Tuning a nanobody against an ASCH domain-containing protein

The target is an ASCH domain-containing protein: MILFKPHHVDMIKAGAKTQTRRVWKRPRAKIGSVHKVKTELLSPNYHCLIRIVDVHQERLGDISVADVWAEGYQTLDEYAEVWASINGVWDPDQLVYVVSFEVVR

The starting nanobody, numbered sequentially along its chain, is: QVQLQESGGGLVQPGGSLRLSCAASGDISSFYFMGWYRQSPGKQRELVATILGRGRAVHVYSVKGRFTISRENAKNAWYLQMNSLKPEDTGVYYCHAVSFKEPDSWGQGTQVTVSS

Predicted starting complex, target first:
Amino acid sequence: MILFKPHHVDMIKAGAKTQTRRVWKRPRAKIGSVHKVKTELLSPNYHCLIRIVDVHQERLGDISVADVWAEGYQTLDEYAEVWASINGVWDPDQLVYVVSFEVVR
Amino acid sequence: QVQLQESGGGLVQPGGSLRLSCAASGDISSFYFMGWYRQSPGKQRELVATILGRGRAVHVYSVKGRFTISRENAKNAWYLQMNSLKPEDTGVYYCHAVSFKEPDSWGQGTQVTVSS
Repeated sequence: MILFKPHHVDMIKAGAKTQTRRVWKRPRAKIGSVHKVKTELLSPNYHCLIRIVDVHQERLGDISVADVWAEGYQTLDEYAEVWASINGVWDPDQLVYVVSFEVVR
Repeated sequence: QVQLQESGGGLVQPGGSLRLSCAASGDISSFYFMGWYRQSPGKQRELVATILGRGRAVHVYSVKGRFTISRENAKNAWYLQMNSLKPEDTGVYYCHAVSFKEPDSWGQGTQVTVSS
């Protein structure tokens, strides 16, 4: 399973968000695997299923315009403010796992 | 915390139209998610449409082509134009906002009833 904020789950279900960036010590998602999308770790319920279609690493600051859109945002400034609100600071040199996915229908 | 208030709900026949308004008590320039949700009888609250921070509109499949979300920054408000209404659109409609700087906000809800 993968945790998301409630409004990110809504963006995923509507097709507006197809990618997430994570600070992991090691890969926690494998291409082809199916994950439950949850907002609460201990909840037995999940909101949808996603299939992982790509996983790679990049520097946080290397995010493209297309990837900003895949994250569910319009501009880098908008995404960077959300990132900082969740993760504390926008460090463009931070290495992240880029996880691309599709909703399982 | 910004307060949200919905208006524009009511009773309408199938095929009719309504326009919902969400008025915010403060500046919405820091909001990056301004949405409309609905709760149908016996169901969980679900997203209907949202505007992302710079104006990208997203509509769920069941309302695409019939509903249009819009915003008016000068009035600190966003709207849901609902056309070609169907009985399955019946429910309580809530506006919702997510901000960089403030806690998330929900409105109190406005009833929409579509019946023949």

All structures and outcomes here are computed predictions, untested by experiment.

Round 1 swaps three binder residues: Y32F, F33L and R56K. In CDR1, Tyr32 hydrogen-bonds to target His7, and Phe33 rests against target His7 and Met11. In CDR2, Arg56 hydrogen-bonds to the backbone of target Trp69. With these swaps, engagement is predicted to be impaired, so the starting design remains the running best. The variant has no reliable pose, and no one swap can be blamed.

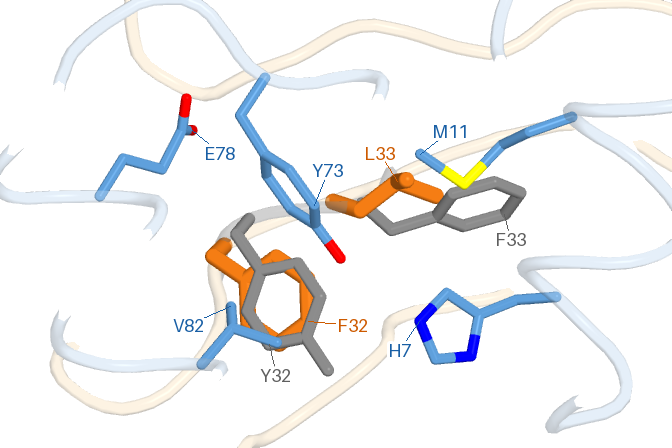
Y32F and F33L, laid onto the earlier pose near target His7, Met11 and Tyr73, with old side chains gray, new ones orange and target residues blue. The close-ups each come from a single predicted structure, whose polar contacts are dashed; the text counts only contacts that most of the models share.

Round 2 tries L52V in CDR2, where leucine touches target Met11. Against the running best, the variant is predicted to be a far better binder, and it is carried forward. Val52 meets target Tyr73 as well as Met11, and binder Arg56 gains a hydrogen bond to the backbone of target Ala16. A hydrophobic side chain branched at its beta carbon probably fits here more snugly and helps the loop settle.

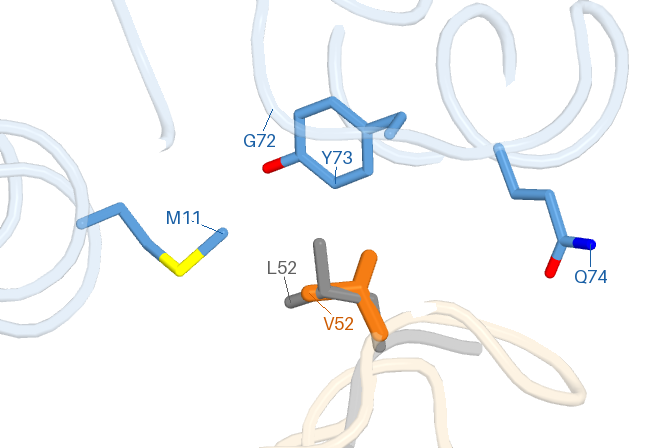
L52V beside target Met11 and Tyr73.

Round 3 combines T50G, G53P and G55A in CDR2. Thr50 grazes target Met11, Gly53 grazes target Gln74 and Glu78, and the Gly55 backbone hydrogen-bonds to Gln74. The modelled hold becomes far looser, and the swaps are dropped. No clear pose emerges. Glycine allows backbone angles that other residues resist, so moving glycines around may distort the loop.

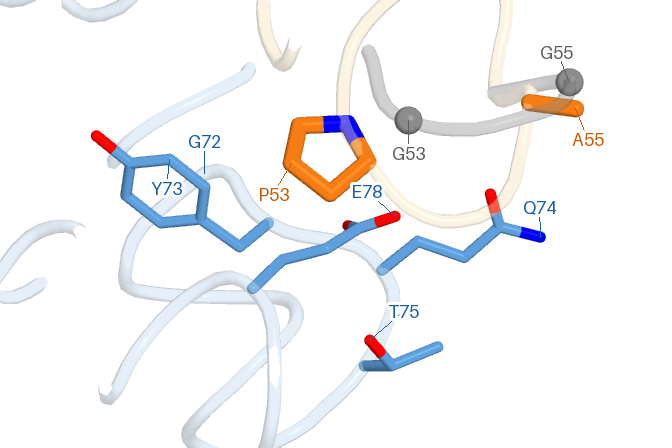
G53P and G55A, laid onto the earlier pose near target Gln74 and Glu78.

Round 4 makes E102D at a CDR3 position with no lasting target contact. The swap is predicted to make the nanobody bind far worse, and it is set aside. The pose becomes uncertain. Aspartate keeps the charge and is just one carbon shorter, and the contacts do not explain the loss.

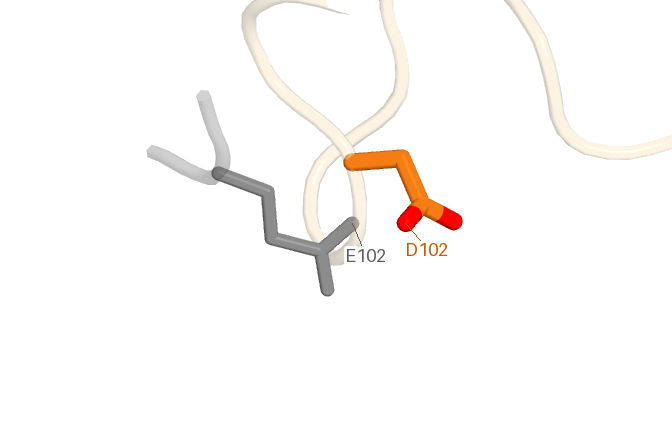
E102D, laid onto the earlier pose, with no target residue close enough to draw.

Round 5 tests A57I in CDR2, where alanine makes no steady contact. Predicted affinity is similar to that of the running best, which stays as it is. Ile57 finds no steady partner either, so the extra bulk probably lies clear of the target.

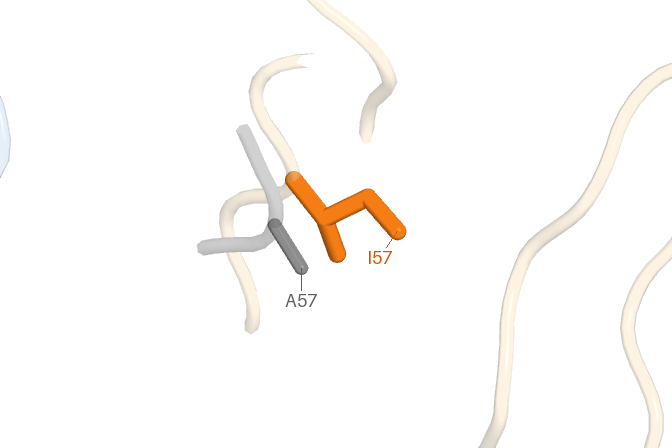
A57I, with no target residue close enough to draw.

Round 6 brings together Y32L, F33L and V98N. Tyr32 touches target His7, Tyr73 and Val82, Phe33 touches His7 and Met11, and Val98 in CDR3 brushes His7. If the binder takes on these swaps, its engagement is expected to be greatly impaired, so they are discarded. The variant cannot be placed with confidence. All three swaps alter the surroundings of the target's helical His7, which may be the common cause.

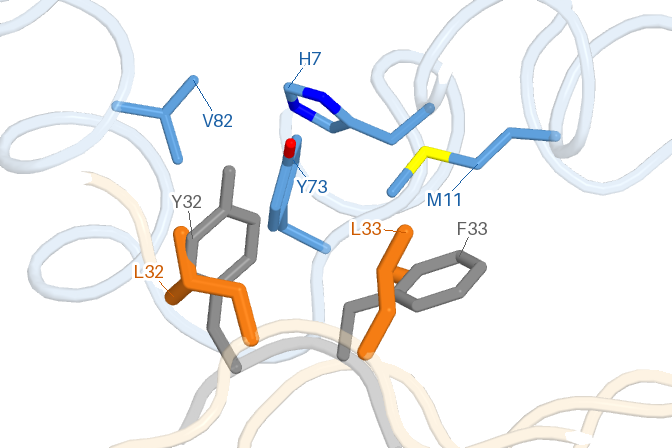
Y32L and F33L beside target His7, Met11, Tyr73 and Val82.

Round 7 applies G53Y, R56M and K101L. Gly53 lies lightly against target Gln74 and Glu78, Arg56 bonds to the backbones of target Ala16 and Trp69, and Lys101 in CDR3 has no steady partner. The prediction is a far poorer binder than the running best, which stands. No dependable pose results. Crowding at position 53 and the loss of arginine's hydrogen bonds are both plausible causes.

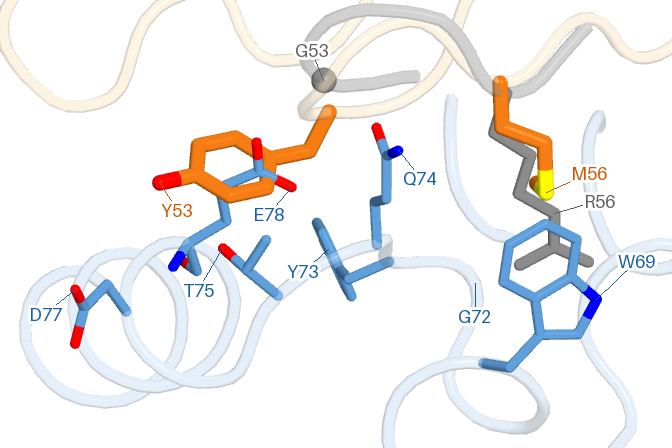
R56M and G53Y, laid onto the earlier pose near target Trp69, Gln74 and Glu78.

Round 8 makes V52S, replacing the valine that sits against target Met11 and Tyr73. The computed hold is far looser, so valine stays. The pose is unresolved, but a small polar serine probably covers the target's methionine and aromatic ring poorly.

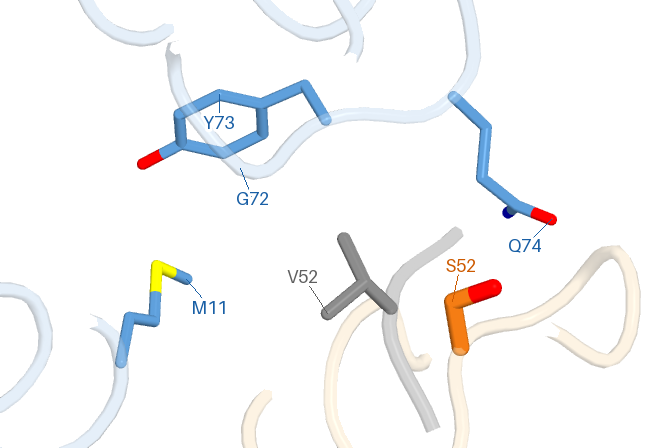
V52S beside target Met11 and Tyr73.

Round 9 tries V98A, at the valine that only skims target His7. The nanobody is predicted to bind far worse, and the swap is dropped. There is no trustworthy pose, and so light a contact hardly explains so large an effect. Val98 may help support the binder's own loops.

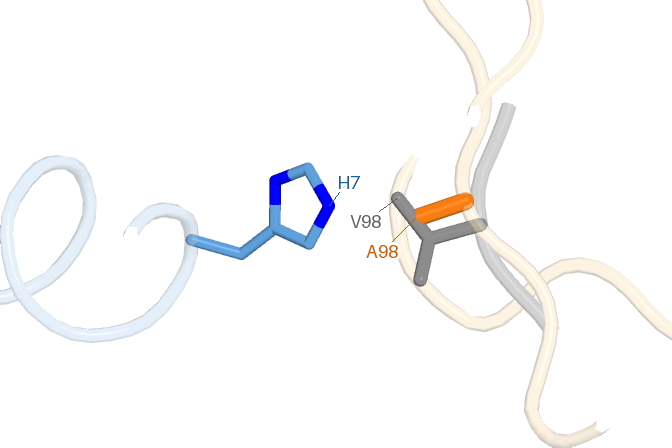
V98A beside target His7.

Round 10 tests R56V. Besides bonding to target backbone, the arginine lies against target Trp69 and Gly72. Predicted affinity is far lower than for the running best, so Arg56 is kept. The variant finds no convincing pose. Valine has neither arginine's reach nor its side-chain hydrogen-bond donors, which likely matter for meeting the target's backbone carbonyls.

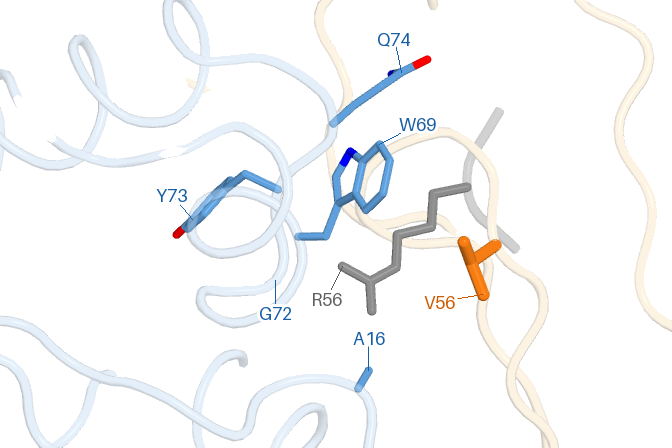
R56V beside target Ala16, Trp69 and Gly72.

Round 11 makes Y32F alone, removing the hydroxyl from the tyrosine that hydrogen-bonds to target His7 and touches Tyr73 and Val82. Engagement is predicted to be roughly preserved, and the running best keeps Tyr32. Phe32 loses the His7 bond and lies against target Glu81 and Val82. Binder Phe33 now reaches target Tyr73, while Gly55 loses its bond to target Gln74. The hydroxyl seems dispensable, perhaps because the rings repack to compensate.

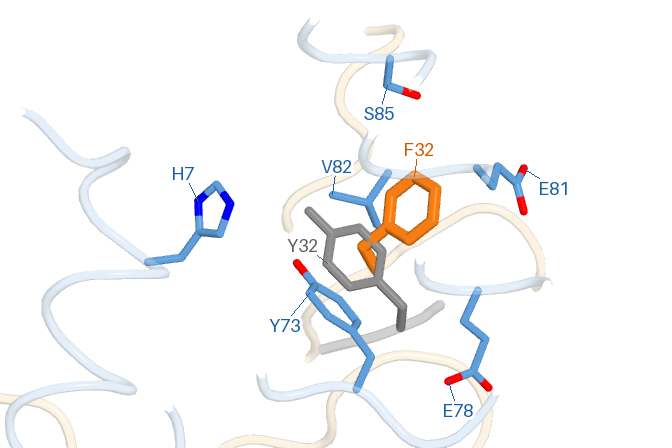
Y32F beside target His7, Tyr73, Glu81 and Val82.

Round 12 tries Y32G, removing the whole side chain from among target His7, Tyr73 and Val82. Against the running best, this is predicted to leave a far poorer binder, and it is rejected. No firm pose remains. Comparison with round 11 suggests that the ring does the essential work.

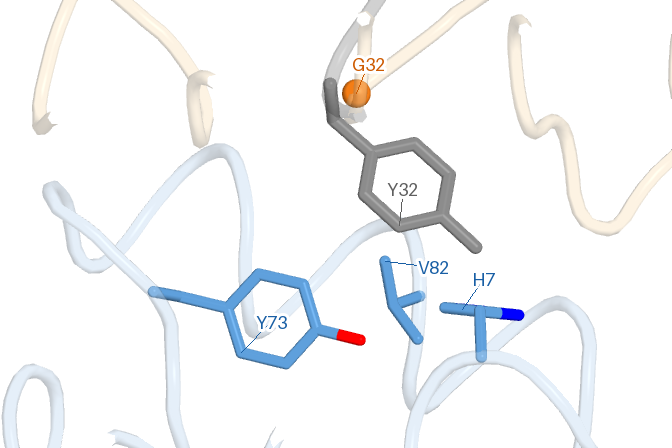
Y32G, laid onto the earlier pose near target His7, Tyr73 and Val82.

Round 13 isolates F33L, at the ring that contacts target His7 and Met11. The modelled hold loosens greatly, so Phe33 stays. The pose is again uncertain. Leucine is also hydrophobic, so the size and flat face of the ring probably matter, as aromatic rings pair well with histidine and methionine. This swap may have contributed to the losses in rounds 1 and 6.

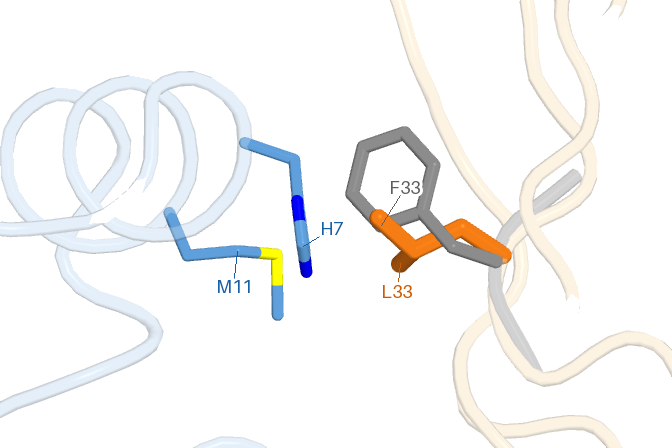
F33L, laid onto the earlier pose near target His7 and Met11.

Round 14 places G53I at the glycine that grazes target Gln74 and Glu78. The swap is expected to make the nanobody bind far worse, and glycine is retained. No reliable pose is found. Proline and tyrosine here also came with losses, though alongside other swaps, suggesting a need for glycine's small size or flexibility.

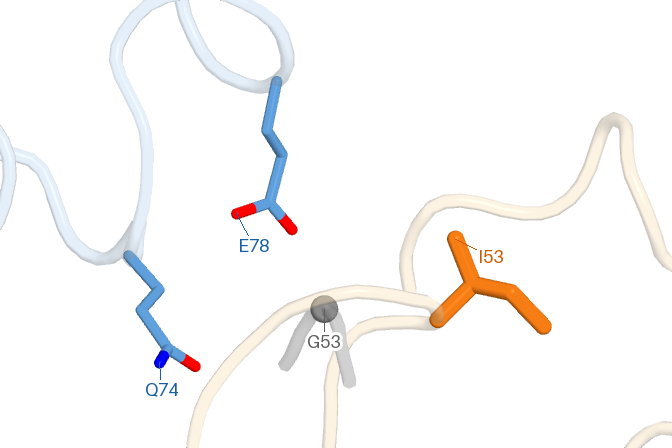
G53I beside target Gln74 and Glu78.

Round 15 tests V58P in CDR2, where valine leans on target Met11 and Ala16. Computed affinity falls far below that of the running best, and the swap is discarded. The variant has no settled pose. Proline lacks a backbone amide hydrogen and restricts the chain, so it may distort this stretch as well as alter the packing.

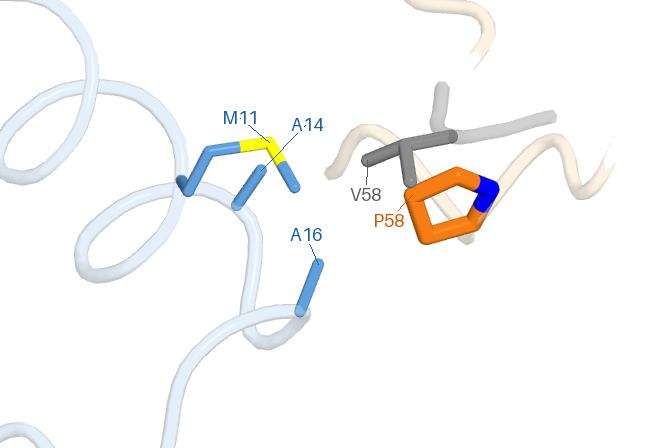
V58P, laid onto the earlier pose near target Met11, Ala14 and Ala16.

Round 16 combines Y32I, G55R and R56V. Tyr32 hydrogen-bonds to target His7, the Gly55 backbone to target Gln74, and Arg56 to target Ala16 and Trp69. With these swaps, predicted engagement is severely impaired, and the running best is unchanged. No pose can be trusted. R56V alone caused a large loss in round 10 and could account for this one.

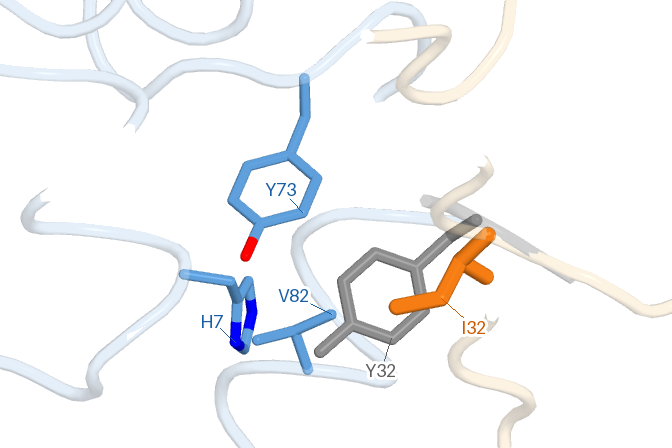
Y32I, laid onto the earlier pose near target His7, Tyr73 and Val82.

Round 17 combines V52I, A57I and E102D. Val52 touches target Met11 and Tyr73, while Ala57 and Glu102 have no steady contacts. The variant is predicted to be a better binder and becomes the running best, with all three swaps. Ile52 keeps the same partners, Ile57 and Asp102 gain none, and binder Gly55 loses its bond to target Gln74. Isoleucine keeps valine's beta branch and may fill the site more fully, but it is not tested alone. On their own, A57I changed little and E102D did great harm, so a swap's effect can depend on its company in ways these contacts do not explain.

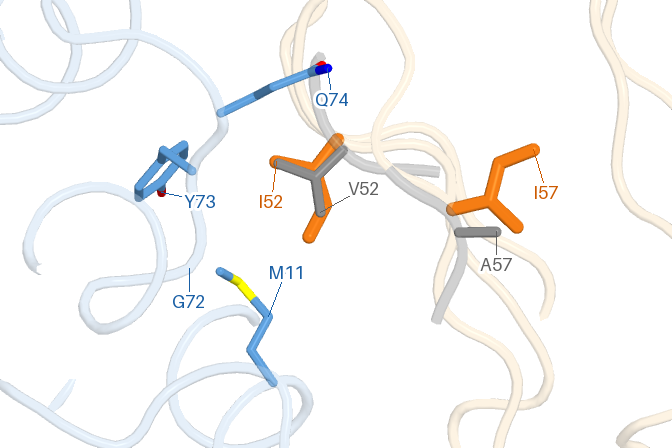
V52I and A57I, shown with target Met11 and Tyr73.

Round 18 makes F100Y in CDR3, where phenylalanine rests on Glu81 and Val82 of a target helix. The predicted hold is tighter, and the swap is carried forward. Tyr100 keeps both contacts and shows no new hydrogen bond. Its hydroxyl may suit the polar surroundings of Glu81, though the contacts leave the gain unexplained.

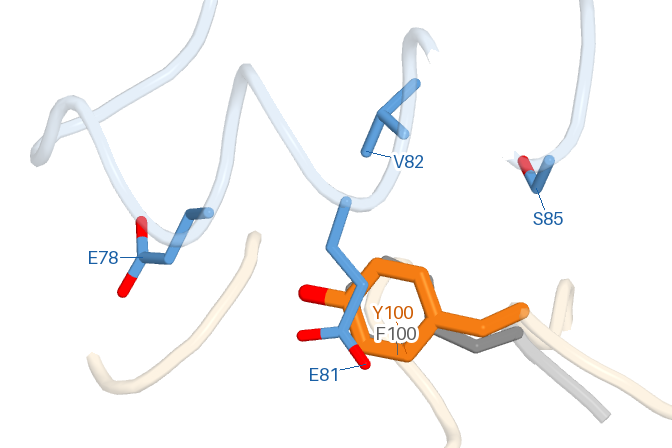
F100Y beside target Glu81 and Val82.

Round 19 tries R56F. Arg56 now hydrogen-bonds to the backbones of target Ala16, Trp69, Gly72 and Tyr73, and its own backbone bonds to target Gln74. The swap is predicted to make the nanobody bind far worse, so arginine stays. No clear pose survives. Like valine, phenylalanine has no side-chain donors, and bulk apparently cannot replace them.

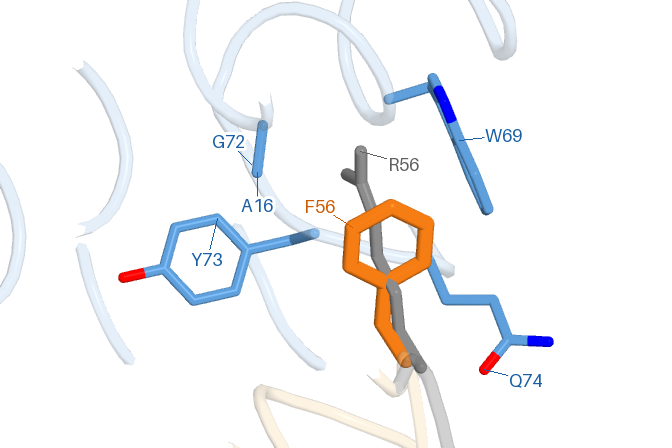
R56F, laid onto the earlier pose near target Ala16, Trp69, Gly72 and Tyr73.

The best design overall comes from round 18. It carries L52I, A57I, F100Y and E102D, has a confidently modelled interface, and is predicted to bind far better than the start: QVQLQESGGGLVQPGGSLRLSCAASGDISSFYFMGWYRQSPGKQRELVATIIGRGRIVHVYSVKGRFTISRENAKNAWYLQMNSLKPEDTGVYYCHAVSYKDPDSWGQGTQVTVSS

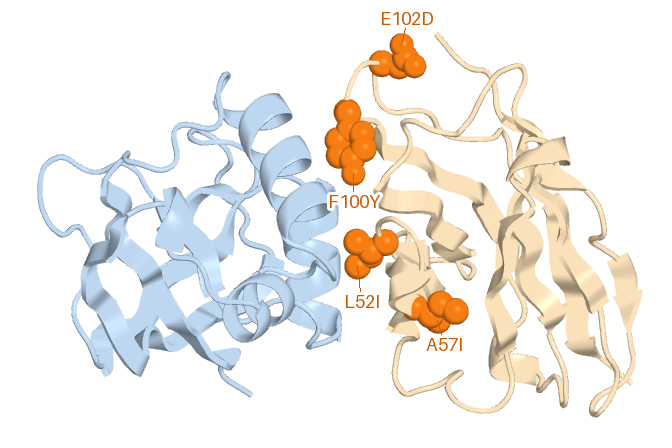
The final complex, with the target pale blue, the binder pale orange and side chains that differ from the start as orange spheres.

Against this target, the predictions favor aromatic rings at binder positions 32 and 33, around target His7, Met11 and Val82, with tyrosine or phenylalanine serving at 32. They favor a beta-branched hydrophobic residue at 52 against target Met11 and Tyr73, arginine at 56 to bond with target backbone, and tyrosine at 100 over target Glu81 and Val82. Binder Tyr37 and Leu47 also meet target Asp10, and binder Arg54 bonds to target Thr75 and forms a salt bridge with Glu78, although no round varies these three.

The predictions also favor keeping the binder's Gly53, Val58 and Val98. They argue against removing either CDR1 ring, or placing serine at 52, bulk at 53, a hydrophobic residue at 56 or proline at 58. Asp102 is supported only in the company of Ile52 and Ile57.